Our starting design is a nanobody that lays CDR2 along an exposed strand of its target, while CDR1 and CDR3 reach toward nearby helices and a loop. The target is an ASCH domain-containing protein from Rothia nasimurium.

Here is the target: MKALLNGQKTATSSLYRHYVESGEDLPGVGQTELVIDSAGQPVCLLETTRVELVEAHDVTDEFVRAEGEGFDSWDEWWRAHRDFWSQGDEGMPVTPKDLVVCQWVKLVAP

And here is the starting binder: QVQLVESGGGLVQPGRSLRLSCAASGYTGSIYVAAWYRQAPGKQRELVASIRSDGRLRYADSVKGRFTISRDNGKNTVYLQMNSLKPEDTAVYYCNVYGNLYWGQGTQVTVSS

Backbone model:
């Protein structure tokens, strides 16, 4: 939350299959999304400025730094995200060939 | 074994409110996406609302401003607050966590005068 508000975080990533499984369209350029905190309180509105669907292996260091999560390399990013995405009970391993939704965002309103 | 239990449905008059709950028991992993769907007779299931682990929300246009999705991080429970109900909201409502692998039984909502 804080990294979004101070501009350090300008991108986010999701597994493509989590969009498929929820039946949602991918984020569209110009689409806005409300973000809430863990207490359910509105935090901000984000606008999607760019979307790419790539295999995790193809995620660039530029995108990794844009996520604003403190990783400087693909290797650091991959280990953290693989570990995070492996906490689901879906029975499918997460690999570098899995599709990642790379989504660039800007803050529209506080 | 994962069990999803929807509750809170019923028969109500137009303009009234209902609150649906979805409890996910037996699931020990992270929930990346939780969503509510509905299916009216003779129609395809449609997404009503979703909430992602990073706090991002989405709503179907037909329910924006009337419905609110939320979750209780401490209880692994997902809610749908439905205000200003209309006859067009009549459907079986389903909770889904983590995609199509984990479906609830559904709860009937009927809005009729």
């Amino acid at each position: 939350m804080k990294a979004l508000l101070n501009g350090q975080k300008t991108a986010t990533s999701s597994l493509y299959r989590h969009y498929v499984e929820s039946g949602e369209d991918l984020p569209g350029v110009g689409q806005t999304e409300l973000v809430i905190d863990s207490a359910g309180q509105p935090v901000c509105l984000l606008e999607t400025t760019r979307v790419e669907l790539v295999e995790a292996h193809d995620v660039t260091d530029e995108f990794v730094r844009a996520e604003g999560e403190g990783f400087d390399s693909w290797d650091e990013w991959w280990r953290a995200h693989r570990d995070f995405w492996s906490q689901g009970d879906e029975g499918m391993p997460v690999t570098p060939k899995d599709l990642v939704v790379c989504q660039w965002v800007k803050l529209v309103a506080p | 074994q994962v069990q999803l239990v929807e509750s809170g449905g019923g028969l109500v008059q137009p303009g009234r409110s209902l609150r649906l709950s979805c409890a996910a028991s037996g699931y020990t992993g992270s929930i990346y996406v939780a969503a509510w769907y509905r299916q009216a007779p003779g129609k395809q299931r449609e997404l009503v609302a979703s909430i992602r682990s990073d706090g991002r929300l989405r709503y179907a246009d037909s329910v924006k401003g009337r419905f609110t999705i939320s979750r209780d991080n401490g209880k692994n429970t997902v809610y749908l607050q439905m205000n200003s109900l209309k006859p067009e909201d009549t459907a079986v409502y389903y909770c889904n966590v983590y995609g199509n692998l984990y479906w609830g039984q559904g709860t009937q909502v009927t809005v009729s005068s």

All structures and binding changes come from prediction, not measurement. Numbering is sequential along each chain, and mutations are always the binder's.

In CDR2, binder G55 and L57 pair backbones with target I36 and L34, while arginines meet the acidic target residues E24 and E33. In CDR1, binder Y32 nestles against target H18, F84, W85 and G88. Each trial is compared with the best design so far, the baseline.

We begin with S50N, and predicted affinity drops far below the baseline. This CDR2 serine hydrogen-bonds to target E24. Asparagine could too, yet the variant has no reliable placement, so the contacts leave the loss unexplained.

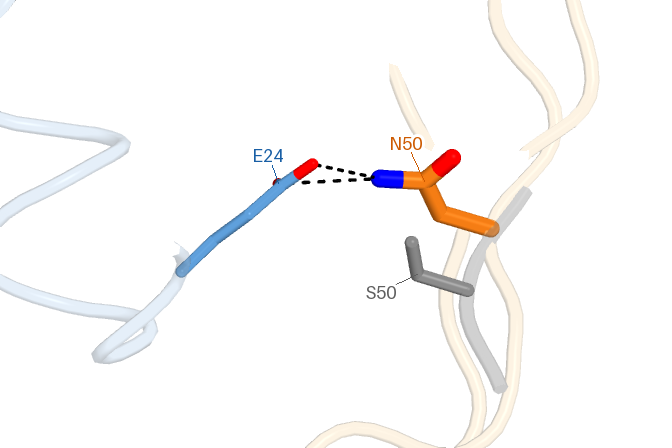
S50N beside target E24, with the old side chain gray, the new one orange and target residues blue. Throughout, dashed lines are the polar contacts of just the one model drawn; the text follows the consensus of the predictions, so the two can differ.

With G29F+R58K+Y98D, the binder is expected to bind much less tightly. Binder G29 skirts the target loop, R58 forms salt bridges with target E24 and E33, and Y98 contacts target H18 and E90. No dependable complex emerges, and we can't divide the blame.

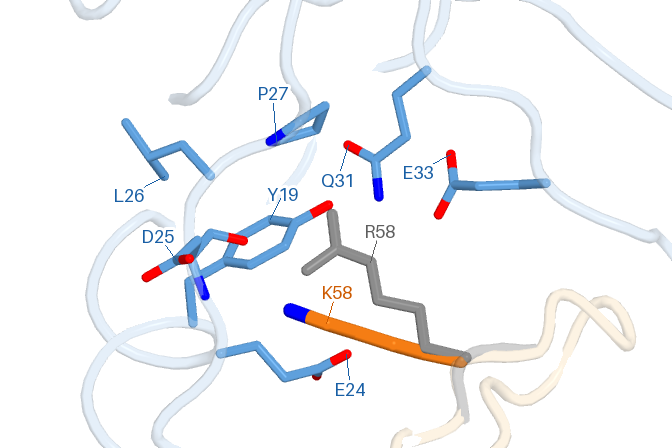
R58K, laid onto the earlier pose, with target E24, D25 and E33.

What R58K alone does to predicted binding is weaken it severely. Besides its salt bridges, the arginine hydrogen-bonds to the backbone of target D25. Lysine keeps the charge but docking becomes uncertain, suggesting that arginine's broad, branched tip matters.

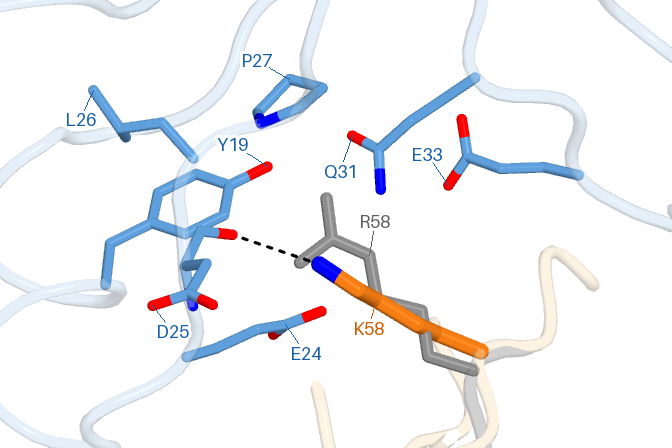
R58K near target E24, D25 and E33.

If I had to sum up the prediction for Y102W, it'd be much worse. This CDR3 tyrosine only grazes target D89 and E90, and the bulkier tryptophan yields no settled pose. Such slight contacts don't explain the loss.

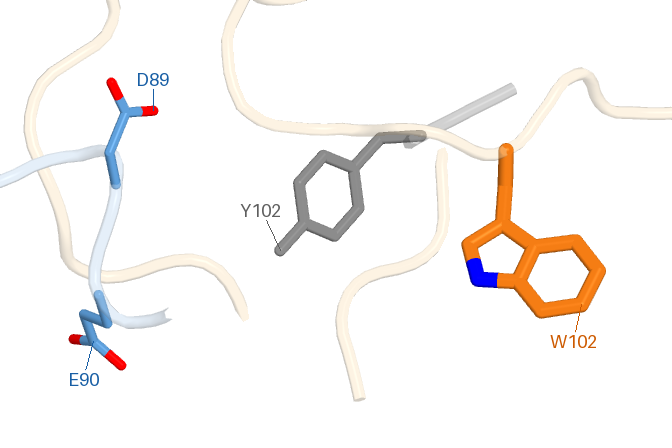
Y102W near target D89 and E90.

In the S30K+Y98K+L101N variant, predicted recognition of the target improves. In CDR1, K30 gives up serine's side-chain hydrogen bond to target Q87, keeps the backbone one, and now leans on target F84. In CDR3, K98 trades target H18 and E90 for a salt bridge with target D89, while N101 makes no lasting contact. Positive charge plausibly suits this acidic surface, but the credit is shared. All three enter the baseline.

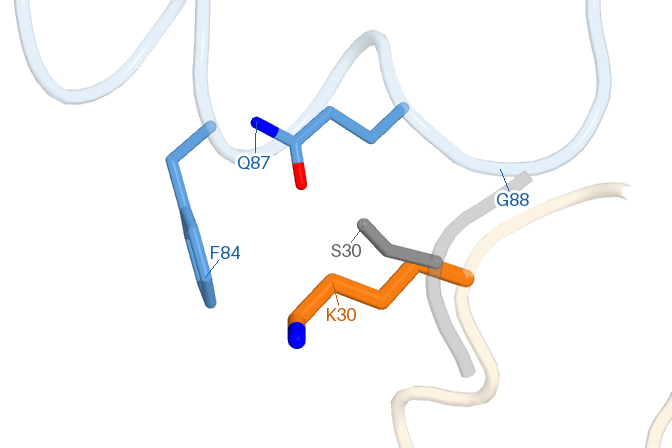
S30K beside target F84, Q87 and G88.

When Y27F+G29S+Y32T is introduced, modelled binding declines sharply. Binder Y32 hydrogen-bonds to the target backbone at F84, W85, Q87 and G88, whereas little threonine scarcely reaches the surface. Binder S29 gains contact with target G88 and E90, F27 loses a faint touch, and K30 loses its packing. I suspect the missing Y32, though it isn't isolated.

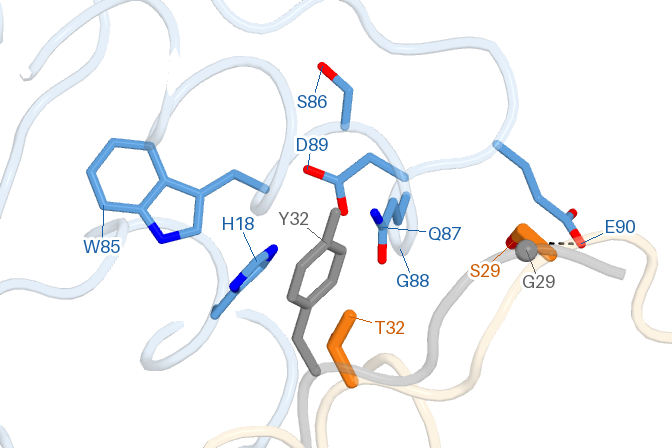
Y32T and G29S near target H18, W85, G88 and E90.

Next is G29S+K30G+K98F, with predicted affinity greatly decreased. Alongside the glycine replacement, this removes the side chain resting on target F84 and Q87 and the charge paired with target D89. The binder finds no convincing position, and any of these changes could be responsible.

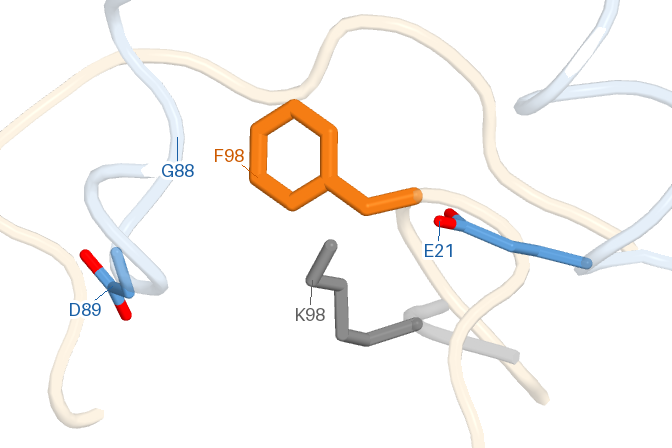
K98F near target E21, G88 and D89.

With G29F+Y32M+G99A, we expect far looser binding. Binder M32 still fills the tyrosine's site but loses its hydrogen bonds. Binder F29 rests against target G88 and E90, and A99, like the glycine, just brushes target E21. Filling space may not be enough at position 32, though the other mutations cloud that reading.

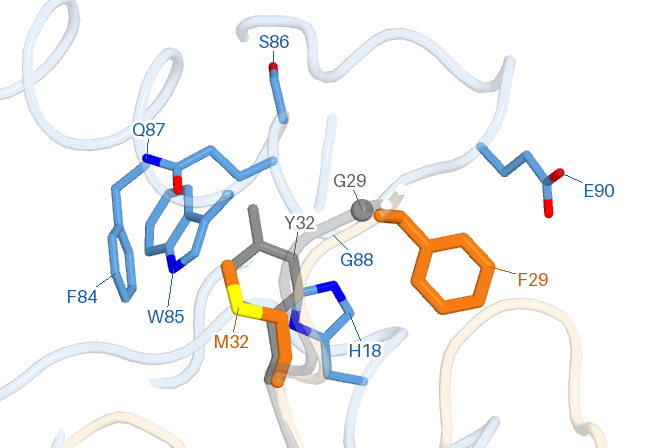
Y32M and G29F near target H18, F84, W85, G88 and E90.

What G55L does to predicted binding is strengthen it. Leucine keeps the backbone hydrogen bond to target I36 and adds side-chain contact with target I36 and D37, probably helping by covering the strand's greasy edge. Binder R58 also settles against target E24 and Q31, although R56 loses hydrogen bonds to target S14 and Y19. We carry L55 forward.

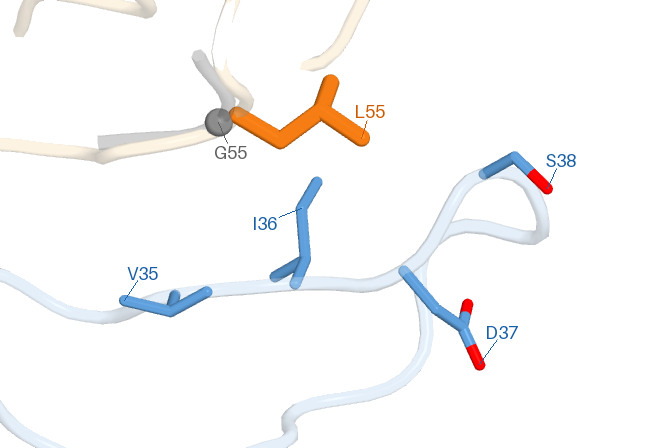
G55L beside target V35, I36, D37 and S38.

My verdict on the prediction for R52F is much worse. This CDR2 arginine lies against target Y19 and forms a salt bridge with target E24. Phenylalanine cannot pair with an acid, and the binder adopts a different pose, with F52 against target E69, A80, H81 and F84. The original site seems to prefer a polar side chain.

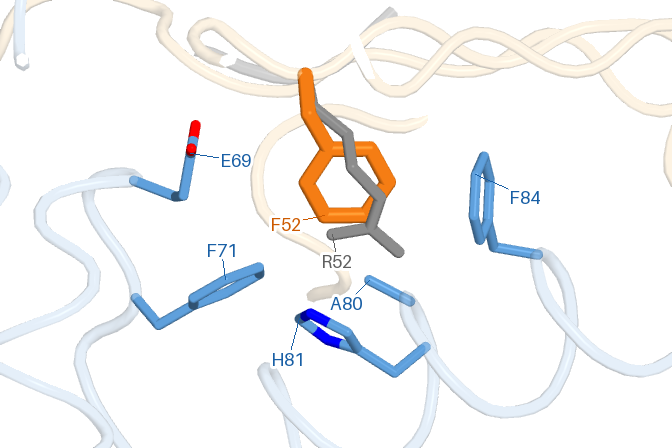
R52F, with the old binder laid onto the new pose, near target E69, A80, H81 and F84.

In the G29K+I51L+N101R variant, computed recognition is far poorer. The original residues only skim the target's Q87–D89 stretch, I36 and E21, respectively, yet the variant cannot be placed reliably. The contacts don't say why, but extra positive charge is no guarantee.

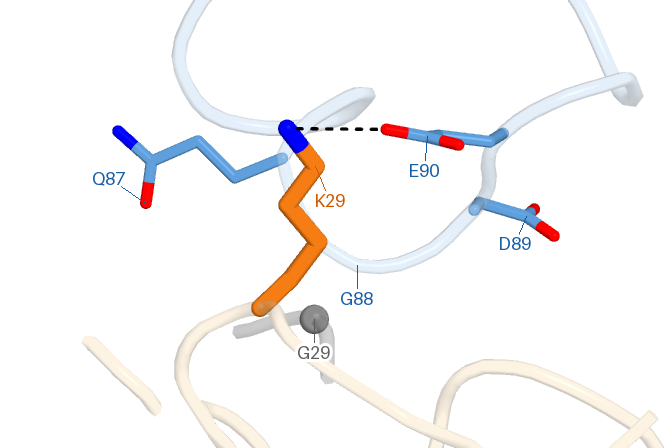
G29K near target Q87, G88, D89 and E90.

When K30R is introduced, predicted binding holds about steady. Arginine preserves the contacts with target F84 and Q87 and adds a hydrogen bond to the latter. Either long, basic side chain seems to serve, and the baseline keeps lysine.

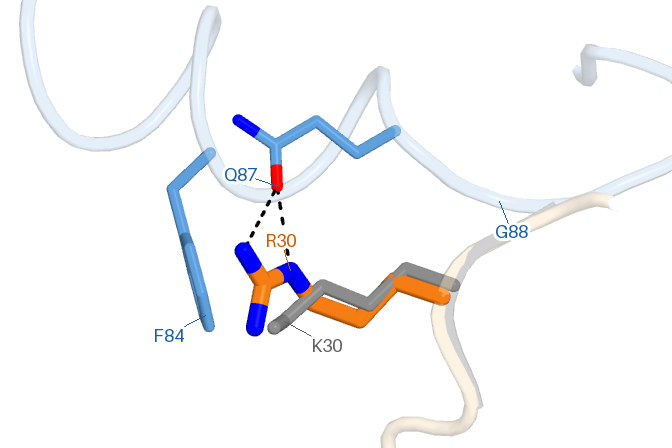
K30R beside target F84, Q87 and G88.

Now Y32F+L57V+R58S, where predicted affinity falls steeply. Position 32 loses its hydrogen-bonding hydroxyl, position 57 shortens against target L34 and I36, and position 58 loses its charge beside target E24. Each could matter, and no trustworthy pose remains to separate them.

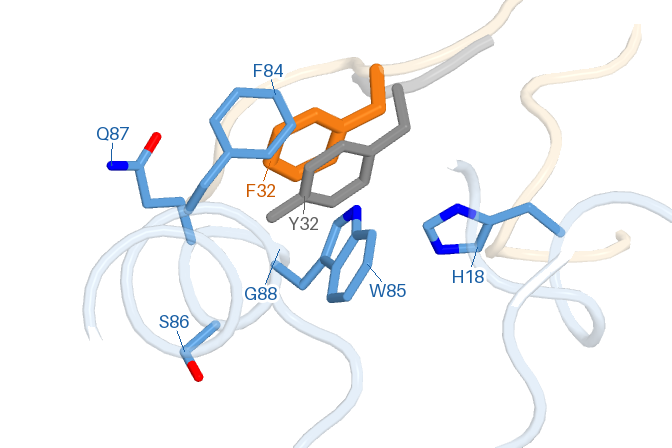
Y32F, laid onto the earlier pose, with target H18, F84, W85 and G88.

With Y27S+R56S+N100I, the binder should bind much more weakly, by prediction. Binder Y27 and N100 both touch target D89, with N100 hydrogen-bonding to its backbone, while R56 forms a salt bridge with target E33. The replacements are smaller or nonpolar and docking is unresolved, so no single culprit stands out.

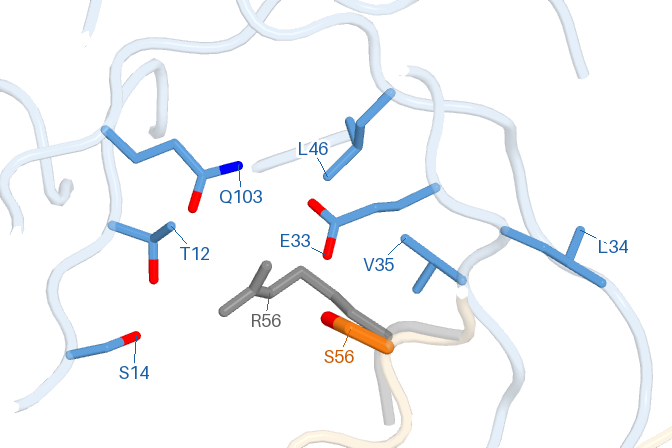
R56S, laid onto the earlier pose, with target S14, E33 and L46.

What S50N does to predicted binding on the present baseline is strengthen it. Serine now hardly reaches target E24, and the longer asparagine restores a hydrogen bond. Binder R52 leaves target Y19 and E24 to bond with target S14, R56 meets target L46, and framework K64 bonds with target T32. This same mutation lost heavily before, so its value apparently depends on the surrounding residues. N50 joins the baseline.

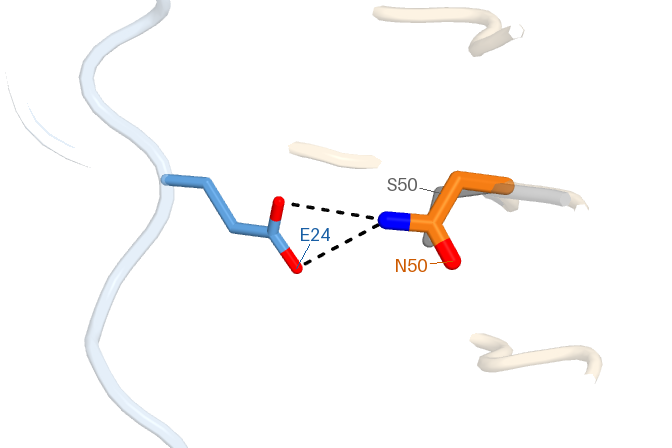
S50N beside target E24.

Summing up Y32W+R58Y+G99E, the forecast is much worse. Tryptophan replaces the hydrogen-bonding Y32, and tyrosine removes the R58 salt bridge with target E24. Glutamate puts an acid where binder G99 pairs backbones with the acidic target D89. All are plausible liabilities, but the complex is too uncertain to inspect.

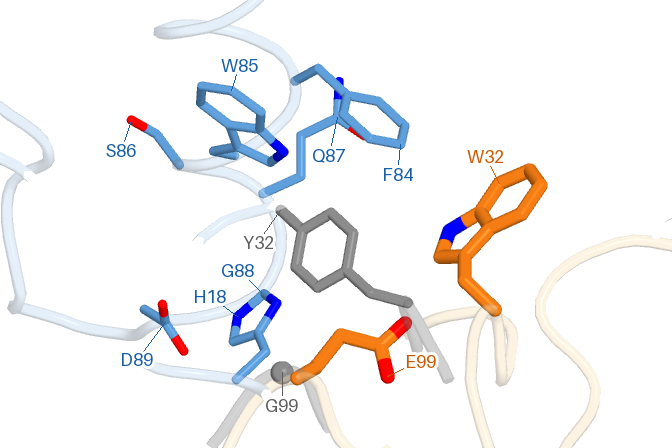
Y32W and G99E, laid onto the earlier pose, with target H18, F84, W85 and D89.

In the D54N variant, predicted recognition is far below the baseline. This CDR2 aspartate makes only glancing contact with target T12, yet neutralizing it leaves no credible pose. The contacts offer no explanation; perhaps it supports the loop's shape.

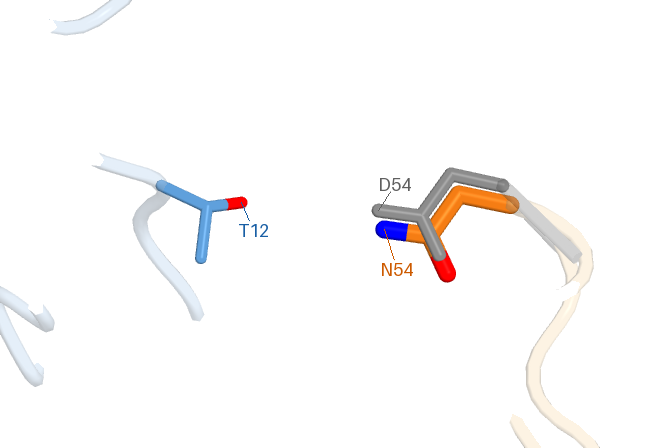
D54N near target T12.

When K98N is introduced, computed binding declines greatly. By now the lysine lies along target H18, hydrogen-bonds to target S22 and forms a salt bridge with target E24. Short, neutral asparagine only brushes target H18 and G88, and binder Y32 loses most of its hydrogen bonds. Reach and charge both seem useful here.

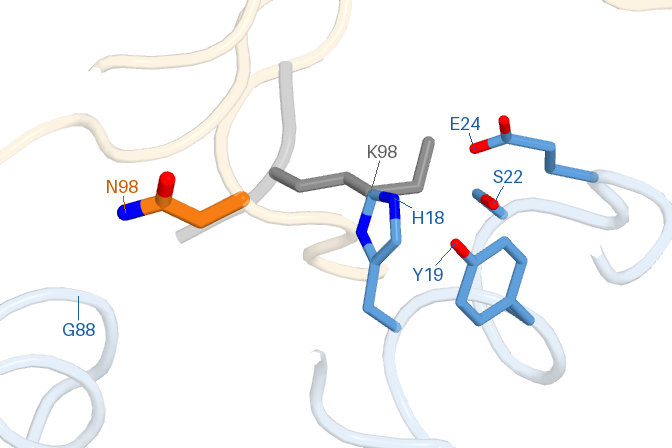
K98N near target H18, S22, E24 and G88.

Then G29F by itself, with predicted affinity much reduced. Glycine sits lightly beside target Q87 and G88, while phenylalanine finds no stable partner. Binder K30 loses its hold on target Q87, and Y32 its hydrogen bond to target F84. Glycine may allow CDR1 the shape its neighbours need.

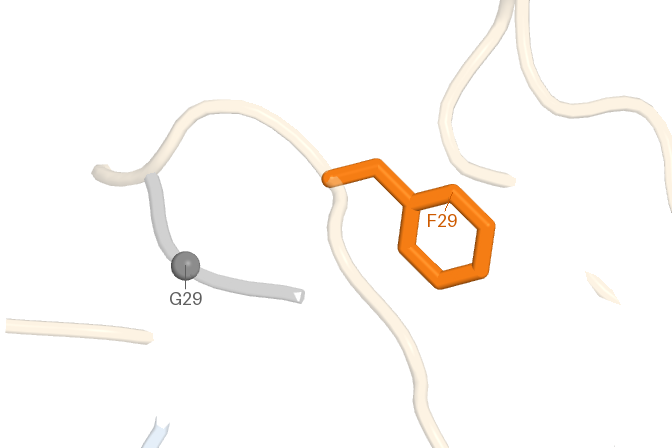
G29F, with the old binder laid onto the new pose and no target residue close enough to draw.

The best design overall carries S30K+S50N+G55L+Y98K+L101N, and is predicted to bind far better than the start, with a confidently modelled interface.

Here is its sequence: QVQLVESGGGLVQPGRSLRLSCAASGYTGKIYVAAWYRQAPGKQRELVANIRSDLRLRYADSVKGRFTISRDNGKNTVYLQMNSLKPEDTAVYYCNVKGNNYWGQGTQVTVSS

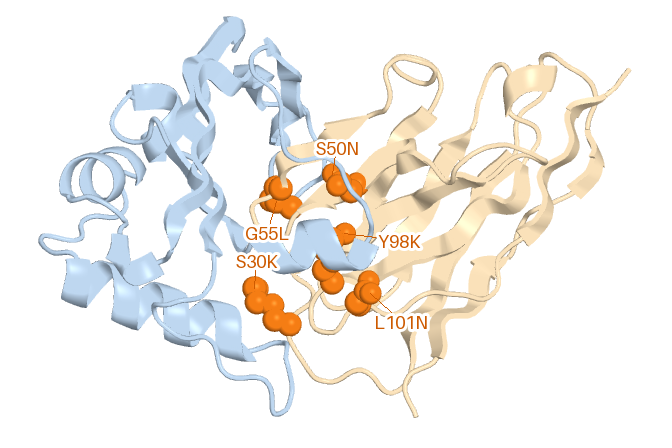
The final complex, with the target pale blue, the binder pale orange and side chains that differ from the start as orange spheres.

So what does this target want? Along its strand, the predictions favor backbone pairing, with binder leucines at 55 and 57 covering target L34 and I36. Around target E24 they favor binder R58, a long, positive K98 and, in this final setting, a hydrogen-bonding N50. Nearby, binder R56 pairs with target E33, and R52 supplies a polar contact.

Near target F84 through G88, they favor tyrosine at binder position 32 for both packing and hydrogen bonds, though it was never changed alone, and either lysine or arginine at 30. They disfavor bulk at binder position 29, phenylalanine at 52 and a short, neutral residue at 98. Be wary even of mild-looking swaps: R58K, D54N and Y102W each bring a large predicted loss.